# A nanobody against a polymerase nucleotidyl transferase domain

The starting design is a nanobody (VHH) that sits side-on against a largely helical face of a polymerase nucleotidyl transferase domain-containing protein from Oscillatoriophycideae, using its framework as well as its three CDRs. All structures here are models, and every effect on binding is predicted from them rather than measured.

Target sequence: MIIKLTEFKNKGYQALVKYSKILNSIGWNIMEVVVVNSKEDIFEQLRKHQKTIEGYGVRRCGLFGSFRRGEATENSDIDLLVEFKPELKTFMNFMDLCFFFDDLFGRKVDVLTPESLSPIFGHKILAEVEYVSFWGKF

Starting nanobody: EVQLVESGGGLVQPGRSLTLSCAASGFTLEGNPAGWYRQAPGKQRELVAAIINDETEYADSVKGRFTISRDNAKNSIYLQMNSLRPEDTALYYCAALRQRGGKTSKYWGQGTQVTVSS

This is the structural model for those sequences.
């Protein structure tokens, strides 16, 4: 079955959570969608899935935007800044990571790398970003 | 509005070839990552081939058999699938990313079925 939960307009996260749990209970082995309301919720999910995220080649992951600033609403996108290990920085890994995050959170996730930052906005993002603590200890 | 429309799927015998096409509208594929996913019933989706500009990447399961290409004039990508095996049976759909103004937009089409059976 094609999983398109993350491509549709906001349909209410309760329904997305219910569908993922039902499908897993009958053996479909899909990732559960979780509802996030705060920076802390997002960091918890990033820590929980650290192994998977590192499997896409991620060295470090940080949060910026409305969730970082405590201004998020039910319609806010999640904004992540992702650093890859140089040897694993491939566009297949980047594509897979982007779709993984959409599946995980059940809403739009904006994924930027330091190399993709706008010359105009990049400095604001770098000044604001907060990295997940387990990645940021190095 | 962005649309990705796949075509070219069908039923073929093992060892044969197919070419899939994906036409994009509402944005330009040149300069943006694009690729082909597949998903068989009860299995997780798999990115099998991807292209940005002139660079291509492939999953190990299809290396040497599948070739991705892009035609910028037609704003389209293609997947040439040679030496098809029953294990290649899946719904194939194209996907693309666009990064613009700090946003990462994700698009994909509805898919085209490829069935490899004797």
């Amino acid at each position: 079955m094609i999983i398109k939960l993350t491509e549709f307009k906001n349909k209410g996260y309760q329904a997305l959570v219910k569908y993922s749990k039902i499908l897993n209970s009958i053996g479909w082995n899909i990732m559960e969608v979780v509802v996030v309301n705060s920076k802390e919720d997002i960091f918890e999910q990033l820590r929980k899935h650290q192994k998977t995220i590192e499997g896409y080649g991620v060295r470090r992951c940080g949060l910026f935007g409305s969730f970082r600033r405590g201004e998020a609403t039910e319609n806010s996108d999640i904004d992540l800044l992702v650093e890859f290990k140089p040897e694993l920085k491939t566009f297949m890994n980047f594509m897979d990571l982007c779709f993984f995050f959409d599946d995980l959170f059940g809403r739009k996730v904006d994924v930027l790398t330091p190399e993709s930052l706008s010359p105009i906005f990049g400095h604001k993002i770098l000044a604001e970003v907060e990295y997940v603590s387990f990645w940021g200890k190095f | 509005e962005v649309q990705l429309v796949e075509s070219g799927g069908g039923l073929v015998q093992p060892g044969r070839s197919l070419t899939l096409s994906c036409a994009a509208s509402g944005f330009t594929l040149e300069g943006n990552p694009a690729g082909w996913y597949r998903q068989a019933p009860g299995k997780q989706r798999e990115l099998v081939a991807a292209i940005i500009n002139d660079e291509t990447e492939y999953a190990d399961s299809v290396k040497g058999r599948f070739t991705i290409s892009r035609d910028n004039a037609k704003n389209s990508i293609y997947l040439q699938m040679n030496s098809l095996r029953p294990e290649d049976t899946a719904l194939y759909y194209c996907a693309a990313l666009r990064q613009r103004g700090g946003k990462t937009s994700k698009y994909w089409g509805q898919g085209t079925q490829v069935t490899v059976s004797s």

Numbering is sequential along each chain and follows no antibody scheme. The site centres on a hydrophobic patch formed by target F91, M92, F94, M95, C98 and F99. CDR2 gathers around F91, CDR1 reaches M95, and CDR3 shares F99 with the framework. Around the rim, binder Y37 hydrogen-bonds to target D96, while binder R45, K103 and K106 form salt bridges with target D103, D77 and D102, respectively. Each mutant is built on the current lead, initially this design, and compared with it.

## P33E/Y107N

Binder P33 in CDR1 rests against target M95, and Y107 in CDR3 grazes target F99. With glutamate and asparagine in their places, predicted affinity falls sharply. The mutant cannot be placed reliably on the target. A carboxylate beside the hydrophobic patch is a plausible cause, but either substitution could be responsible.

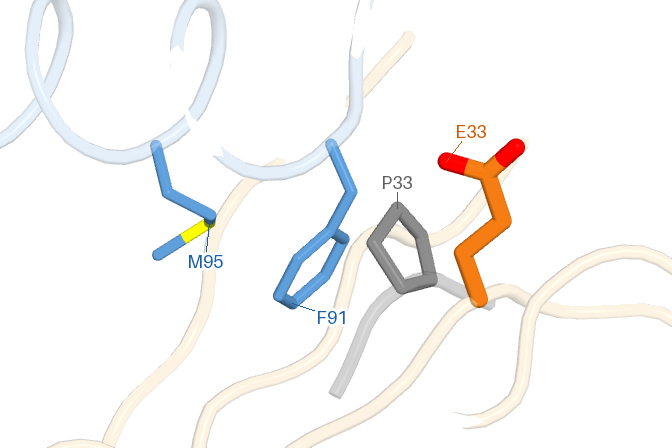
P33E beside target F91 and M95, with the old side chain gray, the new one orange and target residues blue. Only one of the repeated predictions is pictured each time, with dashes for its possible hydrogen bonds; the text counts only contacts that most of the models share.

## A50L/E57F

Both substitutions put larger hydrophobic groups in CDR2. Binder A50 touches target F91, while E57 lies along target T90, F91 and M92 and hydrogen-bonds to the M92 backbone. The pair is strongly disfavored by the calculation, and no dependable binding mode emerges. Crowding at position 50 and loss of the hydrogen bond could both contribute.

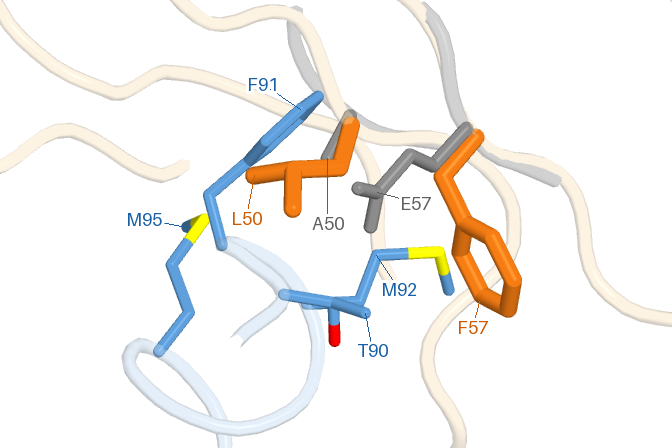
A50L/E57F laid onto the earlier design's pose, with target T90, F91, M92 and M95.

## E57V

Here binder E57 alone changes, exchanging the carboxylate that meets the target M92 backbone for a short, branched hydrocarbon. Predicted affinity decreases steeply, and the nanobody's position becomes uncertain. A valine side chain cannot accept a hydrogen bond, which suggests that this polar contact helps anchor CDR2.

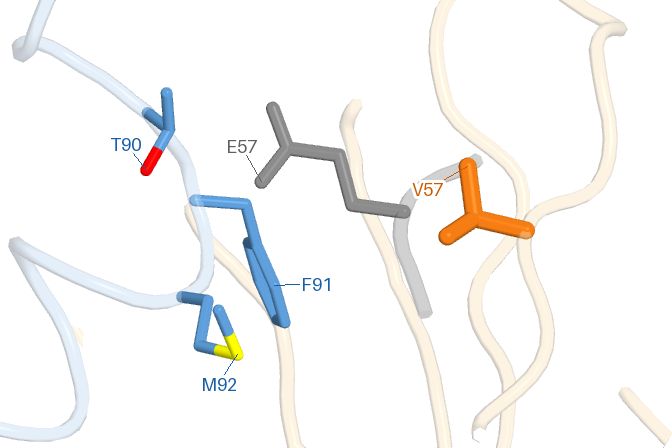
E57V near target T90, F91 and M92.

## I52L

Binder I52 in CDR2 leans on target F91, and leucine keeps its volume while moving the branch one carbon outward. Predicted affinity rises, making I52L the current lead. L52 still contacts only F91, so the contacts alone do not explain the gain. Its shape may simply fit the ring better.

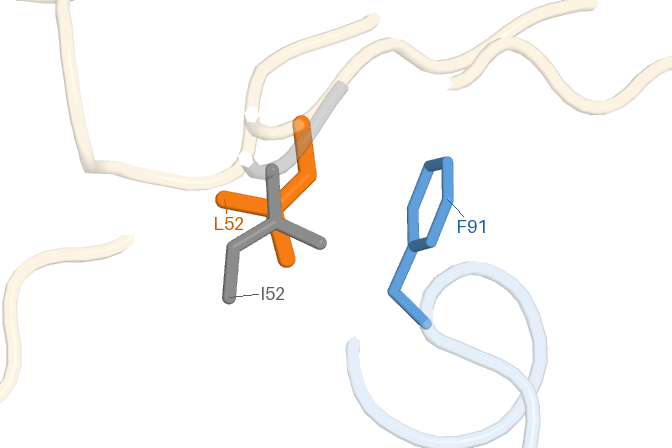
I52L next to target F91.

## E55D/Y107N

This mutant shortens binder E55, another CDR2 neighbour of target F91, and replaces Y107, which in the current lead brushes target N10 and F99. The combination is predicted to destabilize the complex severely, leaving no trustworthy arrangement to inspect. Aspartate may reach F91 less well. Y107N is also suspect, having appeared in two heavily penalized pairs, but it is not isolated in either.

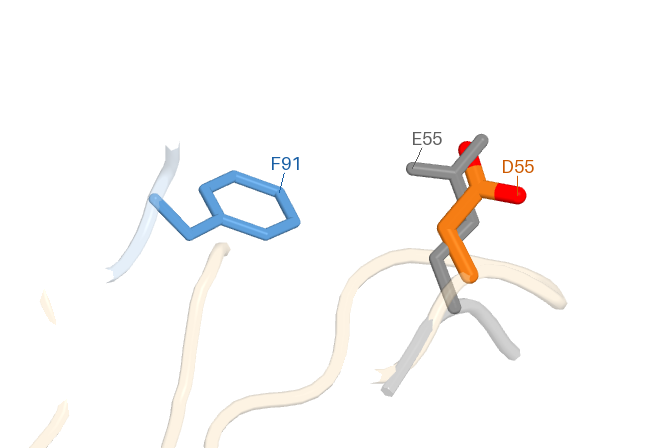
E55D next to target F91.

## E57V revisited

Valine replaces binder E57 again, now with L52 nearby. In this background the glutamate touches target F91 and M92 and retains its hydrogen bond to the M92 backbone. Predicted affinity again falls a long way, with no well-defined placement of the nanobody. Leucine at 52 apparently cannot make up for the missing polar anchor.

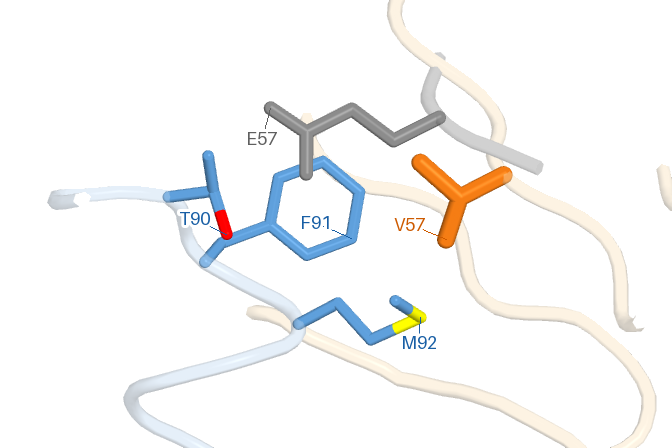
E57V with target T90, F91 and M92.

## A96K/S105M

Two small CDR3 residues become long ones: binder A96, at the fringe of target F99, and S105, just within reach of target K108. The modelled interface deteriorates markedly. K96 only skims target M95 and F99, and M105 remains marginal to K108, although binder K106 gains contact with target C98. An unpartnered charge near the hydrophobic patch may be costly, but the two effects cannot be separated.

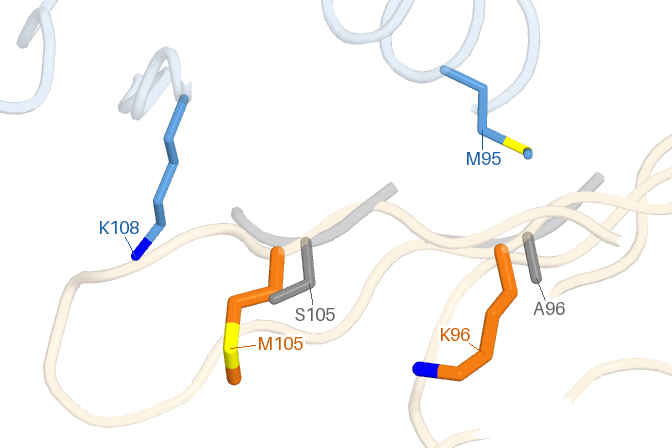
A96K/S105M with target M95 and K108.

## G35E

Binder G35 in CDR1 has no side chain and makes only glancing contact with target M95. Glutamate here is heavily disfavored by the calculation, which yields no convincing docked structure. In the lead's orientation, it would probably force bulk and charge into a tight space near target M95 and the acidic D96.

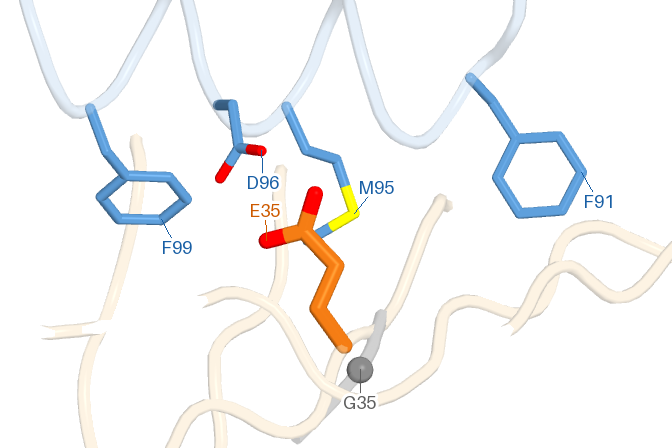
G35E laid onto the earlier design's pose, with target F91, M95, D96 and F99.

## K103I

In the current lead, binder K103 in CDR3 lies against target D110 and forms salt bridges with both D77 and D110. With isoleucine there, predicted affinity decreases greatly. I103 makes only faint contact with target K108, D110 and L112. Binder Q99 also loses its contact with target F94 and its hydrogen bond to the V111 backbone, so the lysine probably helps position the loop as well as matching the acidic rim.

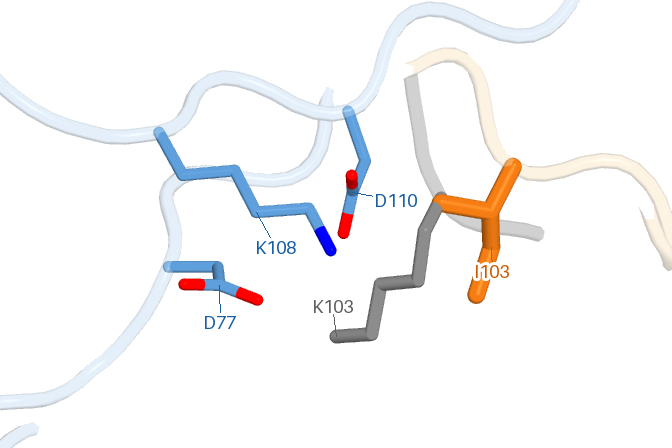
K103I among target D77, K108 and D110.

## L52W/Y107F

Tryptophan replaces binder L52 against target F91, while binder Y107, loosely adjoining target N10 and F99, gives up its hydroxyl. Predicted affinity falls, though less steeply than for the preceding mutant. W52 still meets F91, F107 grazes only F99, and binder Q99 loses contact with target F94. The indole may be too bulky for a close fit, but Y107F could share the blame.

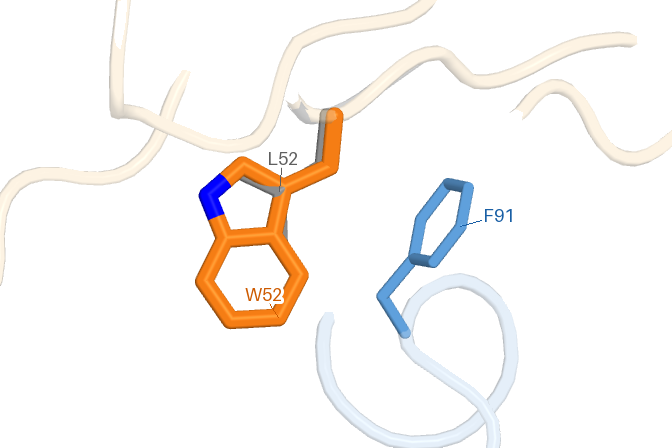
L52W next to target F91.

## L52V/E55L

Binder L52 and E55 both flank target F91; this mutant shrinks the first and makes the second nonpolar. The calculation strongly disfavors it. Both new side chains still reach F91, and binder K106 picks up target C98, so the contacts offer no clear explanation. A looser fit at 52 or poorer solvation at 55 is possible.

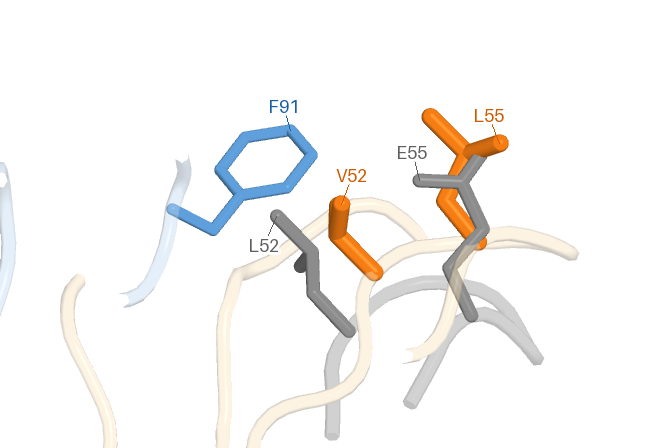
L52V/E55L around target F91.

## E55I

Isoleucine now replaces binder E55 beside target F91, with L52 left in place. Predicted affinity decreases. I55 keeps the F91 contact, so touching the ring seems not to be enough. Glutamate may suit this edge because its methylenes can meet the ring while its charged tip stays in water.

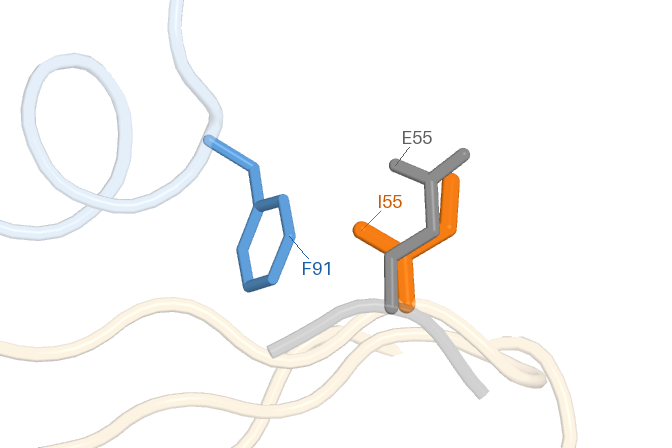
E55I next to target F91.

## L52D

This substitution puts a short, charged side chain where binder L52 meets target F91. The modelled interface deteriorates badly. D52 finds no persistent partner and the nanobody shifts: binder P33 loses target M95, L47 loses target D96, and E57 loses target F91, while new contacts form elsewhere. The likely reason is that a carboxylate is better hydrated in solvent than pressed against a phenyl ring.

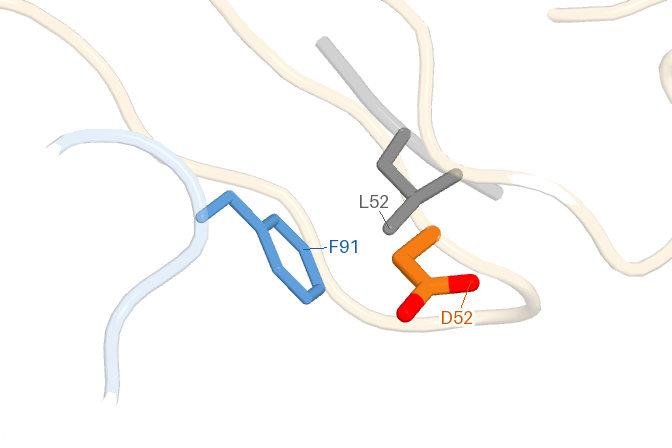
L52D with target F91.

## A95L

Binder A95, at the base of CDR3, presents its methyl group to target F99. Enlarging it to leucine is predicted to destabilize the complex substantially. L95 touches both target M95 and F99, and binder R45 and K106 gain contacts, but binder Q99 loses its hydrogen bond to the target V111 backbone. The extra bulk probably displaces CDR3 enough to outweigh the added packing.

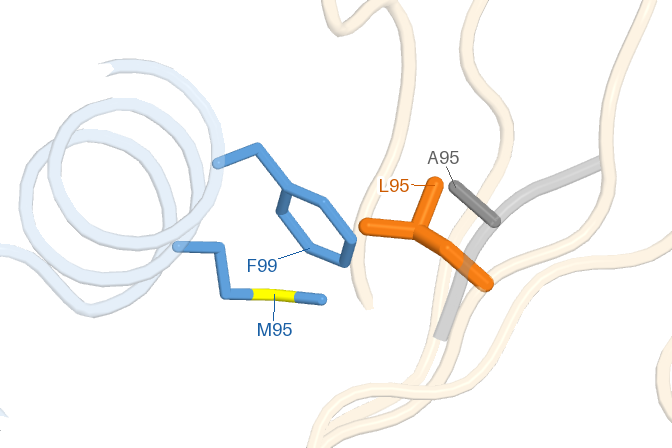
A95L beside target M95 and F99.

## P33I

Binder P33, whose ring contacts target M95, becomes isoleucine. Predicted affinity increases, and P33I joins I52L in the current lead. I33 spans target F91 and M95, and binder T104 settles against target D110. A larger nonpolar side chain here appears to cover hydrophobic surface that proline leaves open.

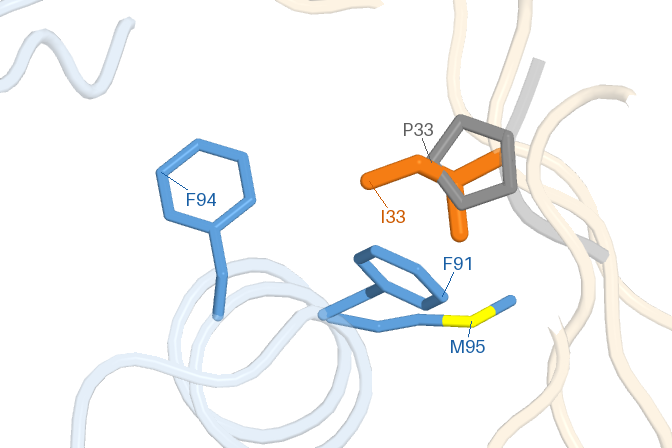
P33I with target F91, F94 and M95.

## L97V/S105D

In CDR3, binder L97 lies across target F94, M95, C98 and F99, while S105 scarcely reaches target K108. Replacing them with valine and aspartate is favored by the calculation, and both substitutions are carried forward.

D105 forms a salt bridge with K108. V97 keeps M95, C98 and F99 but gives up F94, which binder I33 now touches. The new charge pair is an attractive explanation, although neither substitution is tested alone. Binder K106 also gains target C98, but that contact appears in several disfavored mutants and says little by itself.

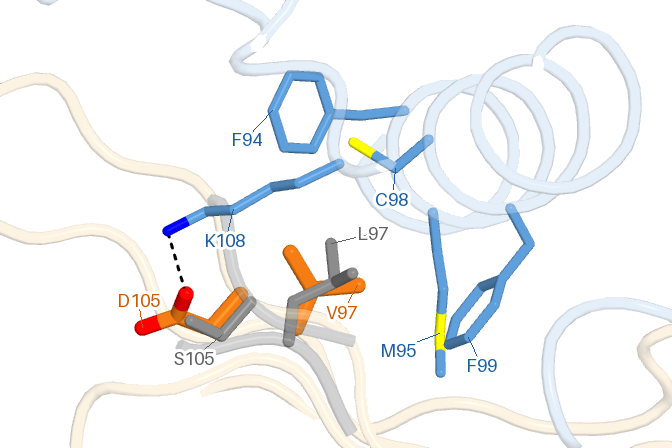
L97V/S105D with target F94, M95, C98, F99 and K108.

## What this target wants from a binder

The best design overall is P33I/I52L/L97V/S105D, with a confidently modelled interface and a predicted affinity far above that of the start.

Final nanobody: EVQLVESGGGLVQPGRSLTLSCAASGFTLEGNIAGWYRQAPGKQRELVAAILNDETEYADSVKGRFTISRDNAKNSIYLQMNSLRPEDTALYYCAAVRQRGGKTDKYWGQGTQVTVSS

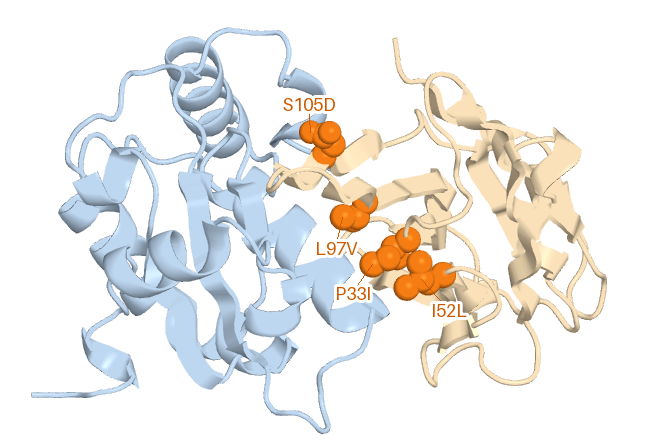
The whole final complex, with the target pale blue, the binder pale orange and the side chains of P33I/I52L/L97V/S105D as orange spheres.

The predictions favor medium-sized aliphatic side chains over the target's hydrophobic patch: binder I33 across F91, F94 and M95, leucine at binder position 52 against F91, and binder V97, tested only alongside D105, over M95, C98 and F99. Framework residues Y37, L47 and W108 complete this cover, though they are never varied.

At the rim, they favor specific polar partners. Binder E57 hydrogen-bonds to the backbone of target F91 and M92, binder K103 pairs with target D77 and D110, and binder D105 pairs with target K108. Glutamate also remains the preferred residue at binder position 55. The best model retains the salt bridges from binder R45 and K106, along with CDR3's hydrogen bonds to the target strand from V109 to V111.

The calculation disfavors hydrophobic replacements for binder E55, E57 and K103, acidic side chains at 35 and 52, and extra bulk at 95. Charge at 33 or 96, enlargement of A50 and replacement of Y107 also warrant caution, although that evidence comes only from paired substitutions.